The target is ribose-5-phosphate isomerase B from Actinomycetes.

Target sequence: MRVFLGTDHAGFELKEHLVSWLKENGHEAVDCGAFGYDAADDYPPFVLRAAARTAAEPGTLGVVIGGSGNGEAIAANKVKGVRAALVWNEDTARLAREHNDANVISIGARQHDLATATRFLELFVGTAYSGEPRHTRRIEMLSEYERTGELPPLPDEA

Starting minibinder sequence: GLSEEEKFKLLLERVIEFEIEEAKREGREITEEDLEVFEFMREHPDELKEVFRRLAREIINDPEKFRKKAPFMFSVMKKIYRYWKRKNQ

The two are predicted to dock like this:
């Protein structure tokens, strides 16, 4: 699996660890930064590049990292074609893929030790989208809104 | 005892010692860059403490985890050093 990674200083250590883990486990890691430690850097340049690269290459995944992961999830979701999920336990990591076909996850480096965050990545890259019609229908509603800006009808507006 | 800053400085010295001993076991020479990284580690302990805040806590009192993670720590410190060096030329 090809995986794009982006973080600011808050996730620098975790990003380096996950890059190493991906390579050791037969995946291709593409490091989108930060490329060194700078306590004053801002996450959007790195996070948006990881997310944009993921969206541009079908069949790839992305990982964005911050302190809590909230801002990084928000930023990634600004990129057309990205479905970014904030993950904080094994269930949310698995369900990001299985139910939501997420192509990006966001991890809070300050919330988890390296082993736990690595487990989330392992579940993310190792879980297939279920393909169930109810999940696909909901994803398509989001995609249509993203494309057109038009709200889906309420259930009683048919 | 020791302050958290003093404990981290001792951890850095343990990582340096470990890297030297591993190079010796592997028949590998310590490079000039490695020596520069060692000096950088001694001169910048507070910044490195912030980078490794969580990992340091995990390994400082666990010799087996230390052995497994010290090479990773050193590789990351080398990357930090290379970036710092480019910015400060």
């Amino acid at each position: 699996m090809r995986v794009f990674l982006g973080t600011d200083h808050a996730g620098f250590e975790l990003k380096e660890h996950l890059v190493s883990w991906l390579k050791e486990n037969g995946h291709e890691a593409v490091d989108c930064g930060a490329f060194g430690y700078d306590a004053a850097d801002d996450y959007p340049p790195f996070v948006l590049r990881a997310a944009a690269r993921t969206a541009a290459e079908p069949g790839t995944l992305g990982v964005v990292i911050g302190g809590s992961g909230n801002g990084e999830a928000i930023a990634a979701n600004k990129v057309k074609g990205v479905r970014a999920a904030l993950v904080w336990n094994e269930d949310t990591a698995r369900l990001a893929r299985e139910h939501n076909d997420a192509n990006v996850i966001s991890i809070g480096a300050r919330q988890h030790d390296l082993a736990t965050a690595t487990r989330f990545l392992e579940l993310f890259v190792g879980t297939a989208y279920s393909g169930e019609p109810r999940h696909t229908r909901r994803i398509e509603m989001l995609s249509e809104y993203e494309r057109t800006g038009e709200l889906p009808p309420l259930p009683d507006e048919a | 005892g020791l302050s958290e800053e003093e404990k981290f400085k001792l951890l850095l010295e343990r990582v340096i010692e470990f890297e030297i001993e591993e190079a010796k076991r592997e028949g590998r020479e310590i490079t000039e860059e490695d020596l520069e990284v060692f000096e950088f580690m001694r001169e910048h302990p507070d910044e490195l403490k912030e980078v490794f805040r969580r990992l340091a806590r995990e390994i400082i009192n666990d010799p087996e985890k230390f052995r497994k993670k010290a090479p990773f720590m050193f590789s990351v410190m080398k990357k930090i050093y290379r970036y710092w060096k480019r910015k400060n030329q």

All structures and binding changes here are computational predictions, not laboratory measurements.

Step 1. What happens with tyrosine in place of Phe52 and glutamate in place of Lys69 in the starting binder? Phe52, in a loop, rests against the target's Glu13, while Lys69, on helix 5, just grazes the target's His17.

Result: Predicted affinity falls sharply, and the starting design remains the current lead. The variant has no reliable docked position, so its contacts cannot be read. A new negative charge may be unwelcome near the target's acidic Glu13 and Glu16, but either substitution could be responsible.

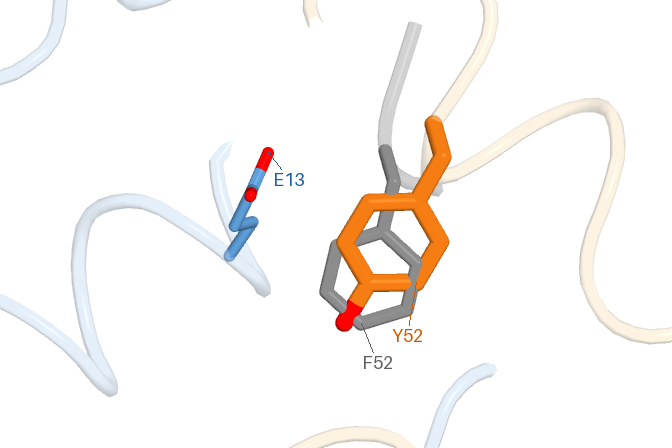
Tyrosine (orange) in place of the binder's Phe52 (gray), with the target's Glu13 (blue). Throughout, dashed lines are the polar contacts of just the one model drawn; some don't hold up in repeat predictions, and the text doesn't count them.

Step 2. How does the binder fare with leucine in place of Val76 and glycine in place of Lys79, both on helix 5? Val76 touches the target's Phe12 and Glu16. Lys79 forms salt bridges with the target's Glu16 and Asp31, close to its like-charged Lys15.

Result: The pair is expected to hurt badly, and no dependable complex emerges. Glycine cannot make those salt bridges and tends to loosen helices, a plausible cause, although the larger leucine may contribute.

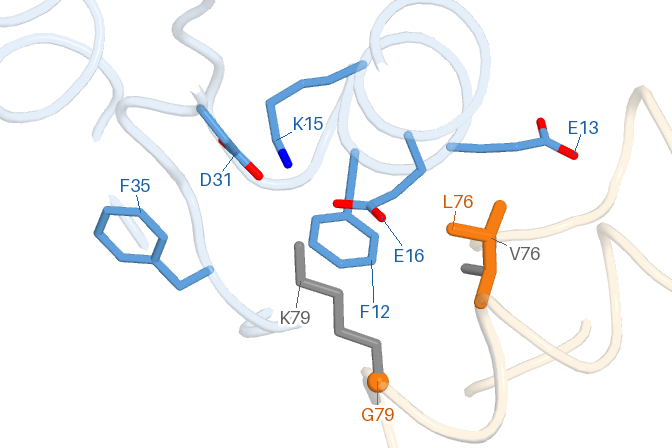
Leucine in place of Val76 and glycine in place of Lys79, overlaid on the earlier pose near target residues including Phe12, Glu16 and Asp31.

Step 3. What about lysine in place of Arg54 and arginine in place of Tyr83? Arg54, on helix 4, hydrogen-bonds to the target's backbone at Arg110 and His112. Tyr83, on helix 5, lies against the target's loop at Gly36 and Tyr37.

Result: The calculation strongly disfavors this variant and cannot place it with confidence. Lysine keeps the charge but has less hydrogen-bonding capacity, while arginine trades an aromatic ring for a flexible, charged chain. Either change might explain the loss.

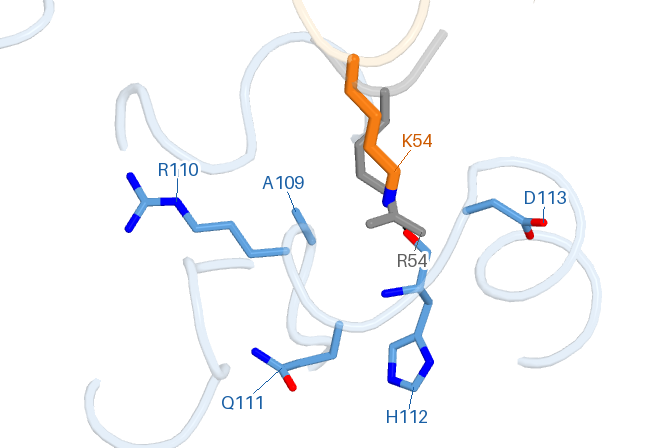
Lysine in place of Arg54, beside the target's Ala109 through Asp113.

Step 4. What follows from proline in place of Arg53 and histidine in place of Tyr83? Arg53, at the start of helix 4, sits near another positive charge, the target's Arg110. Tyr83 covers the target's Gly36 and Tyr37.

Result: Predicted affinity rises, and both substitutions enter the current lead. Pro53 touches the target's Glu13, and His83 keeps the contact with Gly36. The binder's Val51 now reaches the target's Phe12, and its Arg54 gains a backbone hydrogen bond to Glu13 and contact with Leu114. Meanwhile, binder residues Leu55, Phe72 and Val76 lose the target's Leu114, Glu13 and Phe12, respectively. Proline may relieve charge repulsion and steady the start of the helix, but its share cannot be separated from histidine's.

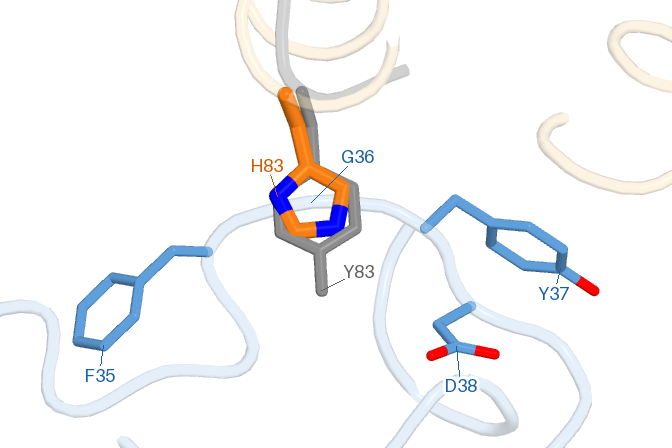
Histidine in place of Tyr83, with the target's Phe35, Gly36, Tyr37 and Asp38.

Step 5. How do glutamate in place of Val51 and alanine in place of Arg54 compare with the current lead? Val51, on helix 3, nestles against the target's Phe12 and Tyr37. Arg54 hydrogen-bonds to the target's backbone at Ala109, Arg110 and His112, and touches its Asp113 and Leu114.

Result: They are predicted to be very damaging, leaving no trustworthy binding mode. A carboxylate probably suits the aromatic patch poorly, and alanine offers no side-chain hydrogen bond to replace those removed.

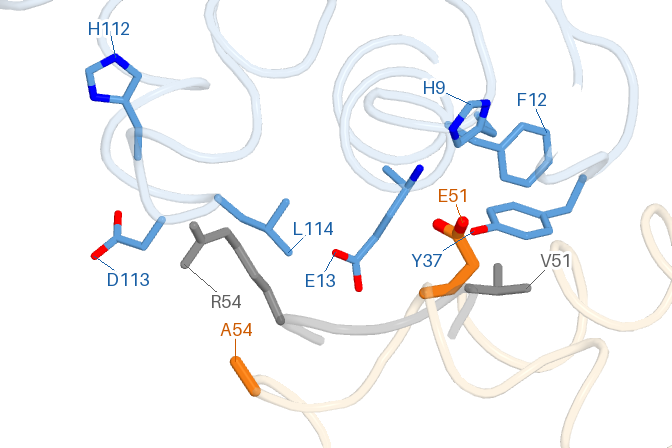
Glutamate in place of Val51 and alanine in place of Arg54, overlaid on the earlier pose near target residues including Phe12, Tyr37 and Leu114.

Step 6. What is the effect of valine in place of Phe52 and tyrosine in place of Phe72? Phe52 now only brushes the target's Glu13. Phe72, on helix 5, lies along a target helix at Glu16, His17 and Ser20.

Result: Predicted affinity falls steeply. Val52 touches the target's Glu13, Tyr72 hydrogen-bonds to the target's backbone at Glu16 and His17, and the binder's Ile80 reaches Gly36. However, the binder's Arg54 loses its bond to Arg110, and Val76 loses Glu16. The contacts do not clearly explain so large a drop, but they show that new hydrogen bonds need not improve a design.

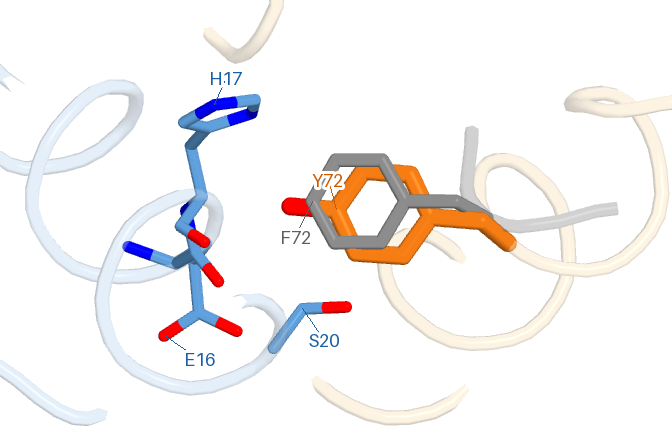
Tyrosine in place of Phe72, with the target's Glu16, His17 and Ser20.

Step 7. What does tyrosine in place of Arg54 do alone? The arginine side chain bonds to the target's backbone around Arg110, while its own backbone bonds to the target's Glu13.

Result: The substitution is expected to hurt. Tyr54 keeps the backbone bond to Glu13 and the contact with the target's Leu114. The likely cost is that it gives up arginine's other hydrogen bonds and makes none in return.

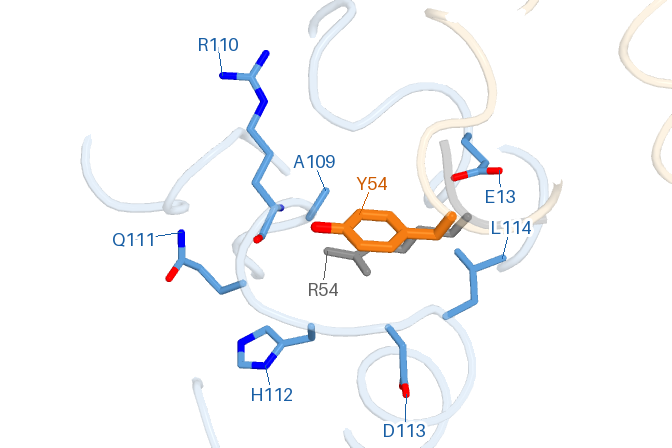
Tyrosine in place of Arg54, with the target's Glu13 and Ala109 through Leu114.

Step 8. How does the current lead respond to histidine in place of Phe72? The phenyl ring spans the target's Glu16, His17 and Ser20.

Result: The variant is heavily disfavored by the calculation, and its placement is uncertain. In this version of the binder, a smaller, more polar ring may remove packing that the rest of the interface cannot make up.

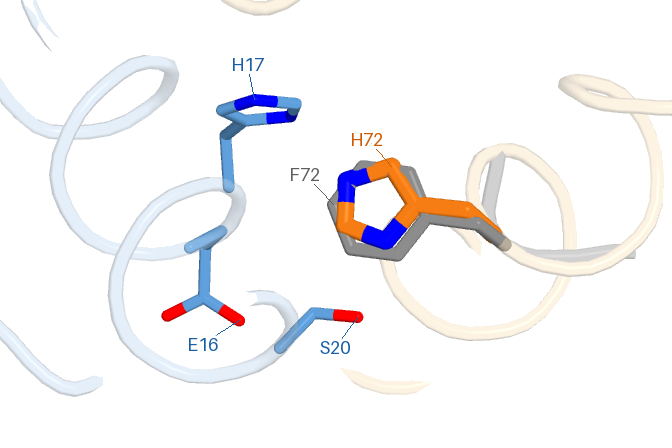
Histidine in place of Phe72, overlaid on the earlier pose beside the target's Glu16, His17 and Ser20.

Step 9. What comes of leucine in place of Glu50 and lysine in place of Val76? Glu50, on helix 3, makes glancing contact with the target's Tyr37, and Val76 sits against the target's Glu16.

Result: Predicted affinity falls a long way, with no convincing complex. Although lysine could in principle pair with Glu16, a long, charged chain may fit poorly where compact valine sits. The leucine's role is unresolved.

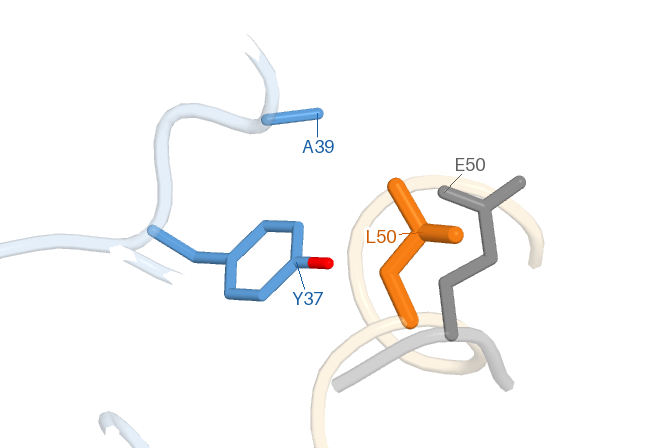
Leucine in place of Glu50, overlaid on the earlier pose near the target's Tyr37 and Ala39.

Step 10. What if the binder has arginine in place of Glu50 and serine in place of Lys79? Glu50 skims the target's Tyr37. Lys79 bridges to the target's Glu16 and Asp31 and leans on its Phe35.

Result: This pair is predicted to be severely damaging, and the binder finds no reliable position. Serine is short and uncharged, so lost salt bridges are a reasonable suspect, as in step 2, though neither step isolates them.

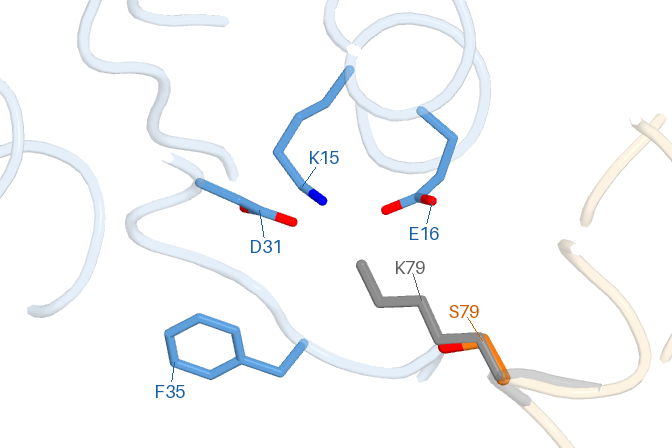
Serine in place of Lys79, overlaid on the earlier pose with the target's Lys15, Glu16, Asp31 and Phe35.

Step 11. How about glutamate in place of Val51 with glutamine in place of Lys79? Val51 meets the target's Phe12 and Tyr37, and Lys79 pairs with its Glu16 and Asp31.

Result: The substitutions are expected to hurt greatly, and the modelled arrangement is too uncertain to interpret. Glutamine has much of lysine's length but no charge, while glutamate brings charge to a nonpolar contact. Both may matter.

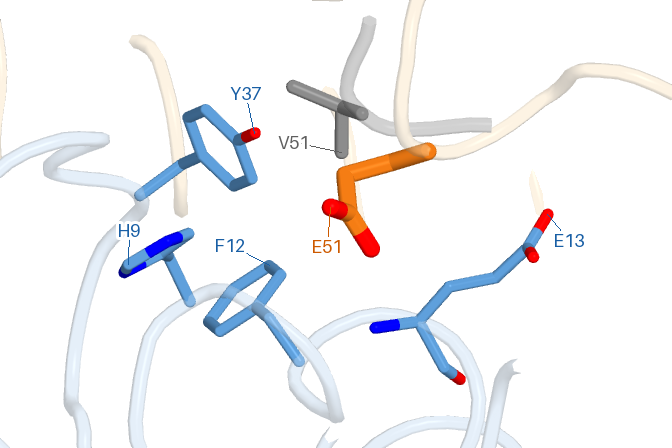
Glutamate in place of Val51, overlaid on the earlier pose with the target's His9, Phe12, Glu13 and Tyr37.

Step 12. What does asparagine in place of Arg54 do? Arginine reaches the target's backbone at Ala109, Arg110 and His112, and bonds to its Glu13 only through the binder's backbone.

Result: The substitution is predicted to be advantageous and joins the current lead. Asn54 keeps the backbone bond to Glu13 and the contact with the target's Leu114, and its side chain now rests against Glu13 and hydrogen-bonds to it. Like tyrosine, it gives up arginine's longer-reaching bonds, but it appears to more than repay them with a closer hold on Glu13.

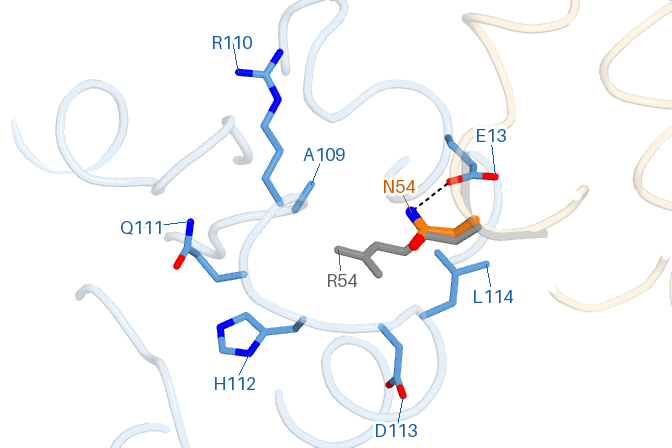
Asparagine in place of Arg54, with the target's Glu13 and Ala109 through Leu114.

Step 13. What happens with tyrosine in place of Pro53 and alanine in place of Val76? Pro53 touches the target's Glu13, and Val76 its Glu16.

Result: The calculation strongly disfavors the pair and yields no dependable docking. Tyrosine may sacrifice proline's rigidity, and alanine may leave a gap against the target's helix.

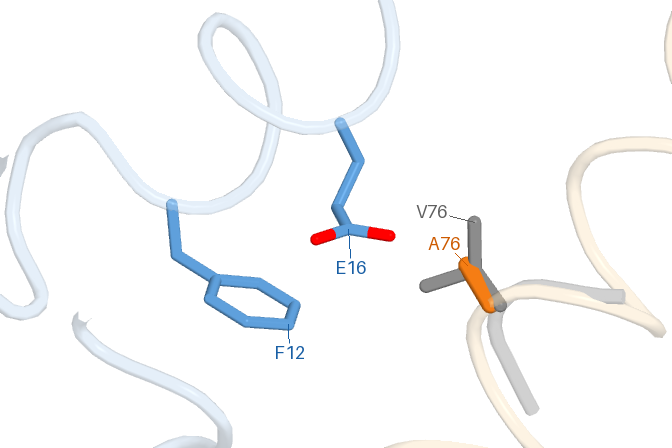
Alanine in place of Val76, with the target's Phe12 and Glu16.

Step 14. How does the binder fare with isoleucine in place of Val51 and histidine in place of Phe72? Val51 contacts the target's Phe12 and Tyr37, and Phe72 its Glu16, His17 and Ser20.

Result: Predicted affinity rises, and the current lead takes both substitutions. Ile51 keeps the same aromatic partners, while His72 retains only Glu16. The binder's Val76 regains the target's Phe12, and Pro53 eases away from Glu13. Histidine alone fares badly in step 8, so its effect seems to depend on context. Isoleucine may fill the aromatic patch better, but Asn54 is also new since that step, so the credit is uncertain.

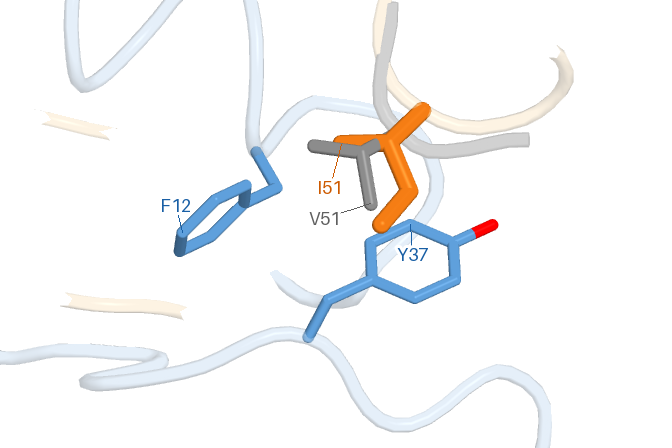
Isoleucine in place of Val51, with the target's Phe12 and Tyr37.

Step 15. What follows from tyrosine in place of Ile51 and alanine in place of Asn54? Ile51 sits against the target's Phe12 and Tyr37, and Asn54 engages its Glu13 and Leu114.

Result: Predicted affinity falls drastically, with no credible bound position. Tyrosine may be too bulky for the patch, and alanine cannot make the side-chain hydrogen bond to Glu13.

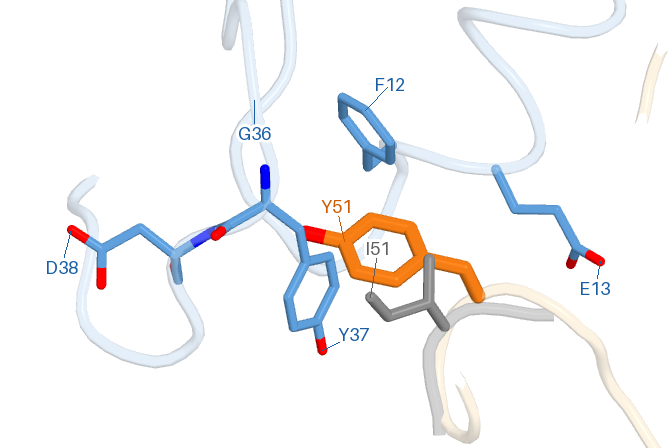
Tyrosine in place of Ile51, overlaid on the earlier pose near target residues including Phe12, Glu13 and Tyr37.

Step 16. What is the effect of aspartate in place of Pro53 and phenylalanine in place of Leu55, both on helix 4? Pro53 lightly brushes the target's Glu13, to which the backbone of Leu55 donates a hydrogen bond.

Result: The pair is predicted to be highly damaging, and the current lead stands. No reliable contacts emerge, but aspartate may repel Glu13, and the larger ring may disturb the helix end that holds it.

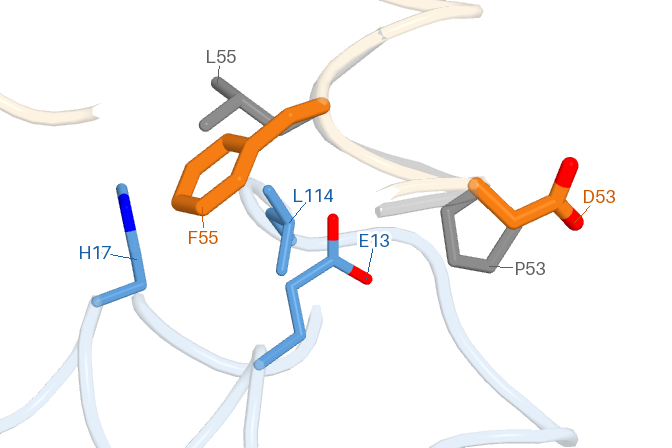
Aspartate in place of Pro53 and phenylalanine in place of Leu55, with the target's Glu13, His17 and Leu114.

The best design comes from step 14 and carries Ile51, Pro53, Asn54, His72 and His83. Its interface is confidently modelled, and its predicted binding is far better than that of the starting design.

Final sequence: GLSEEEKFKLLLERVIEFEIEEAKREGREITEEDLEVFEFMREHPDELKEIFPNLAREIINDPEKFRKKAPHMFSVMKKIYRHWKRKNQ

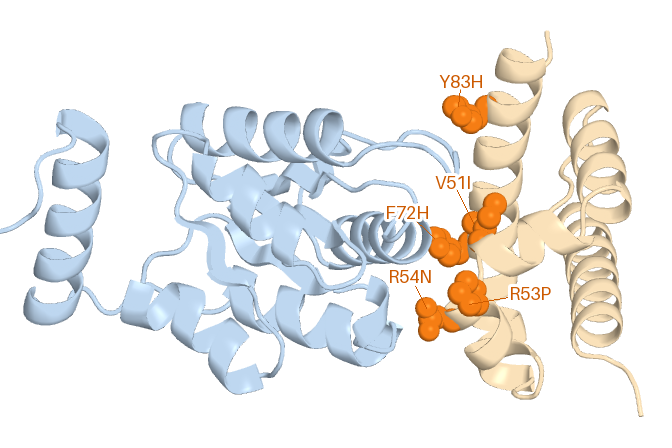
The final complex, with the target in pale blue, the binder in pale orange and the side chains that differ from the start as orange spheres.

The predictions favor a binder that covers the target's Phe12 and Tyr37 with medium-sized nonpolar side chains: Ile51 meets both rings, and Val76 and Ile80 add contact with Phe12. They also favor hydrogen-bond donors around the target's Glu13, supplied by the short amide of Asn54 and the backbone of Asn54 and Leu55, with proline just before them. On helix 5, the favored design keeps positive charges facing the target's acids, Lys79 for Glu16 and Asp31, and the untested Lys87 for Asp38. Histidines at binder positions 72 and 83 touch the target's Glu16 and Gly36, but are favored only alongside other substitutions.

The calculation disfavors variants with a charged or bulky residue at binder position 51, aspartate or tyrosine at 53, a side chain at 54 that loses hydrogen bonds without replacing them, tyrosine at 72, or the tested replacements for Val76 and Lys79. Most of these warnings come from paired substitutions, so they apply more firmly to the combinations than to any single residue.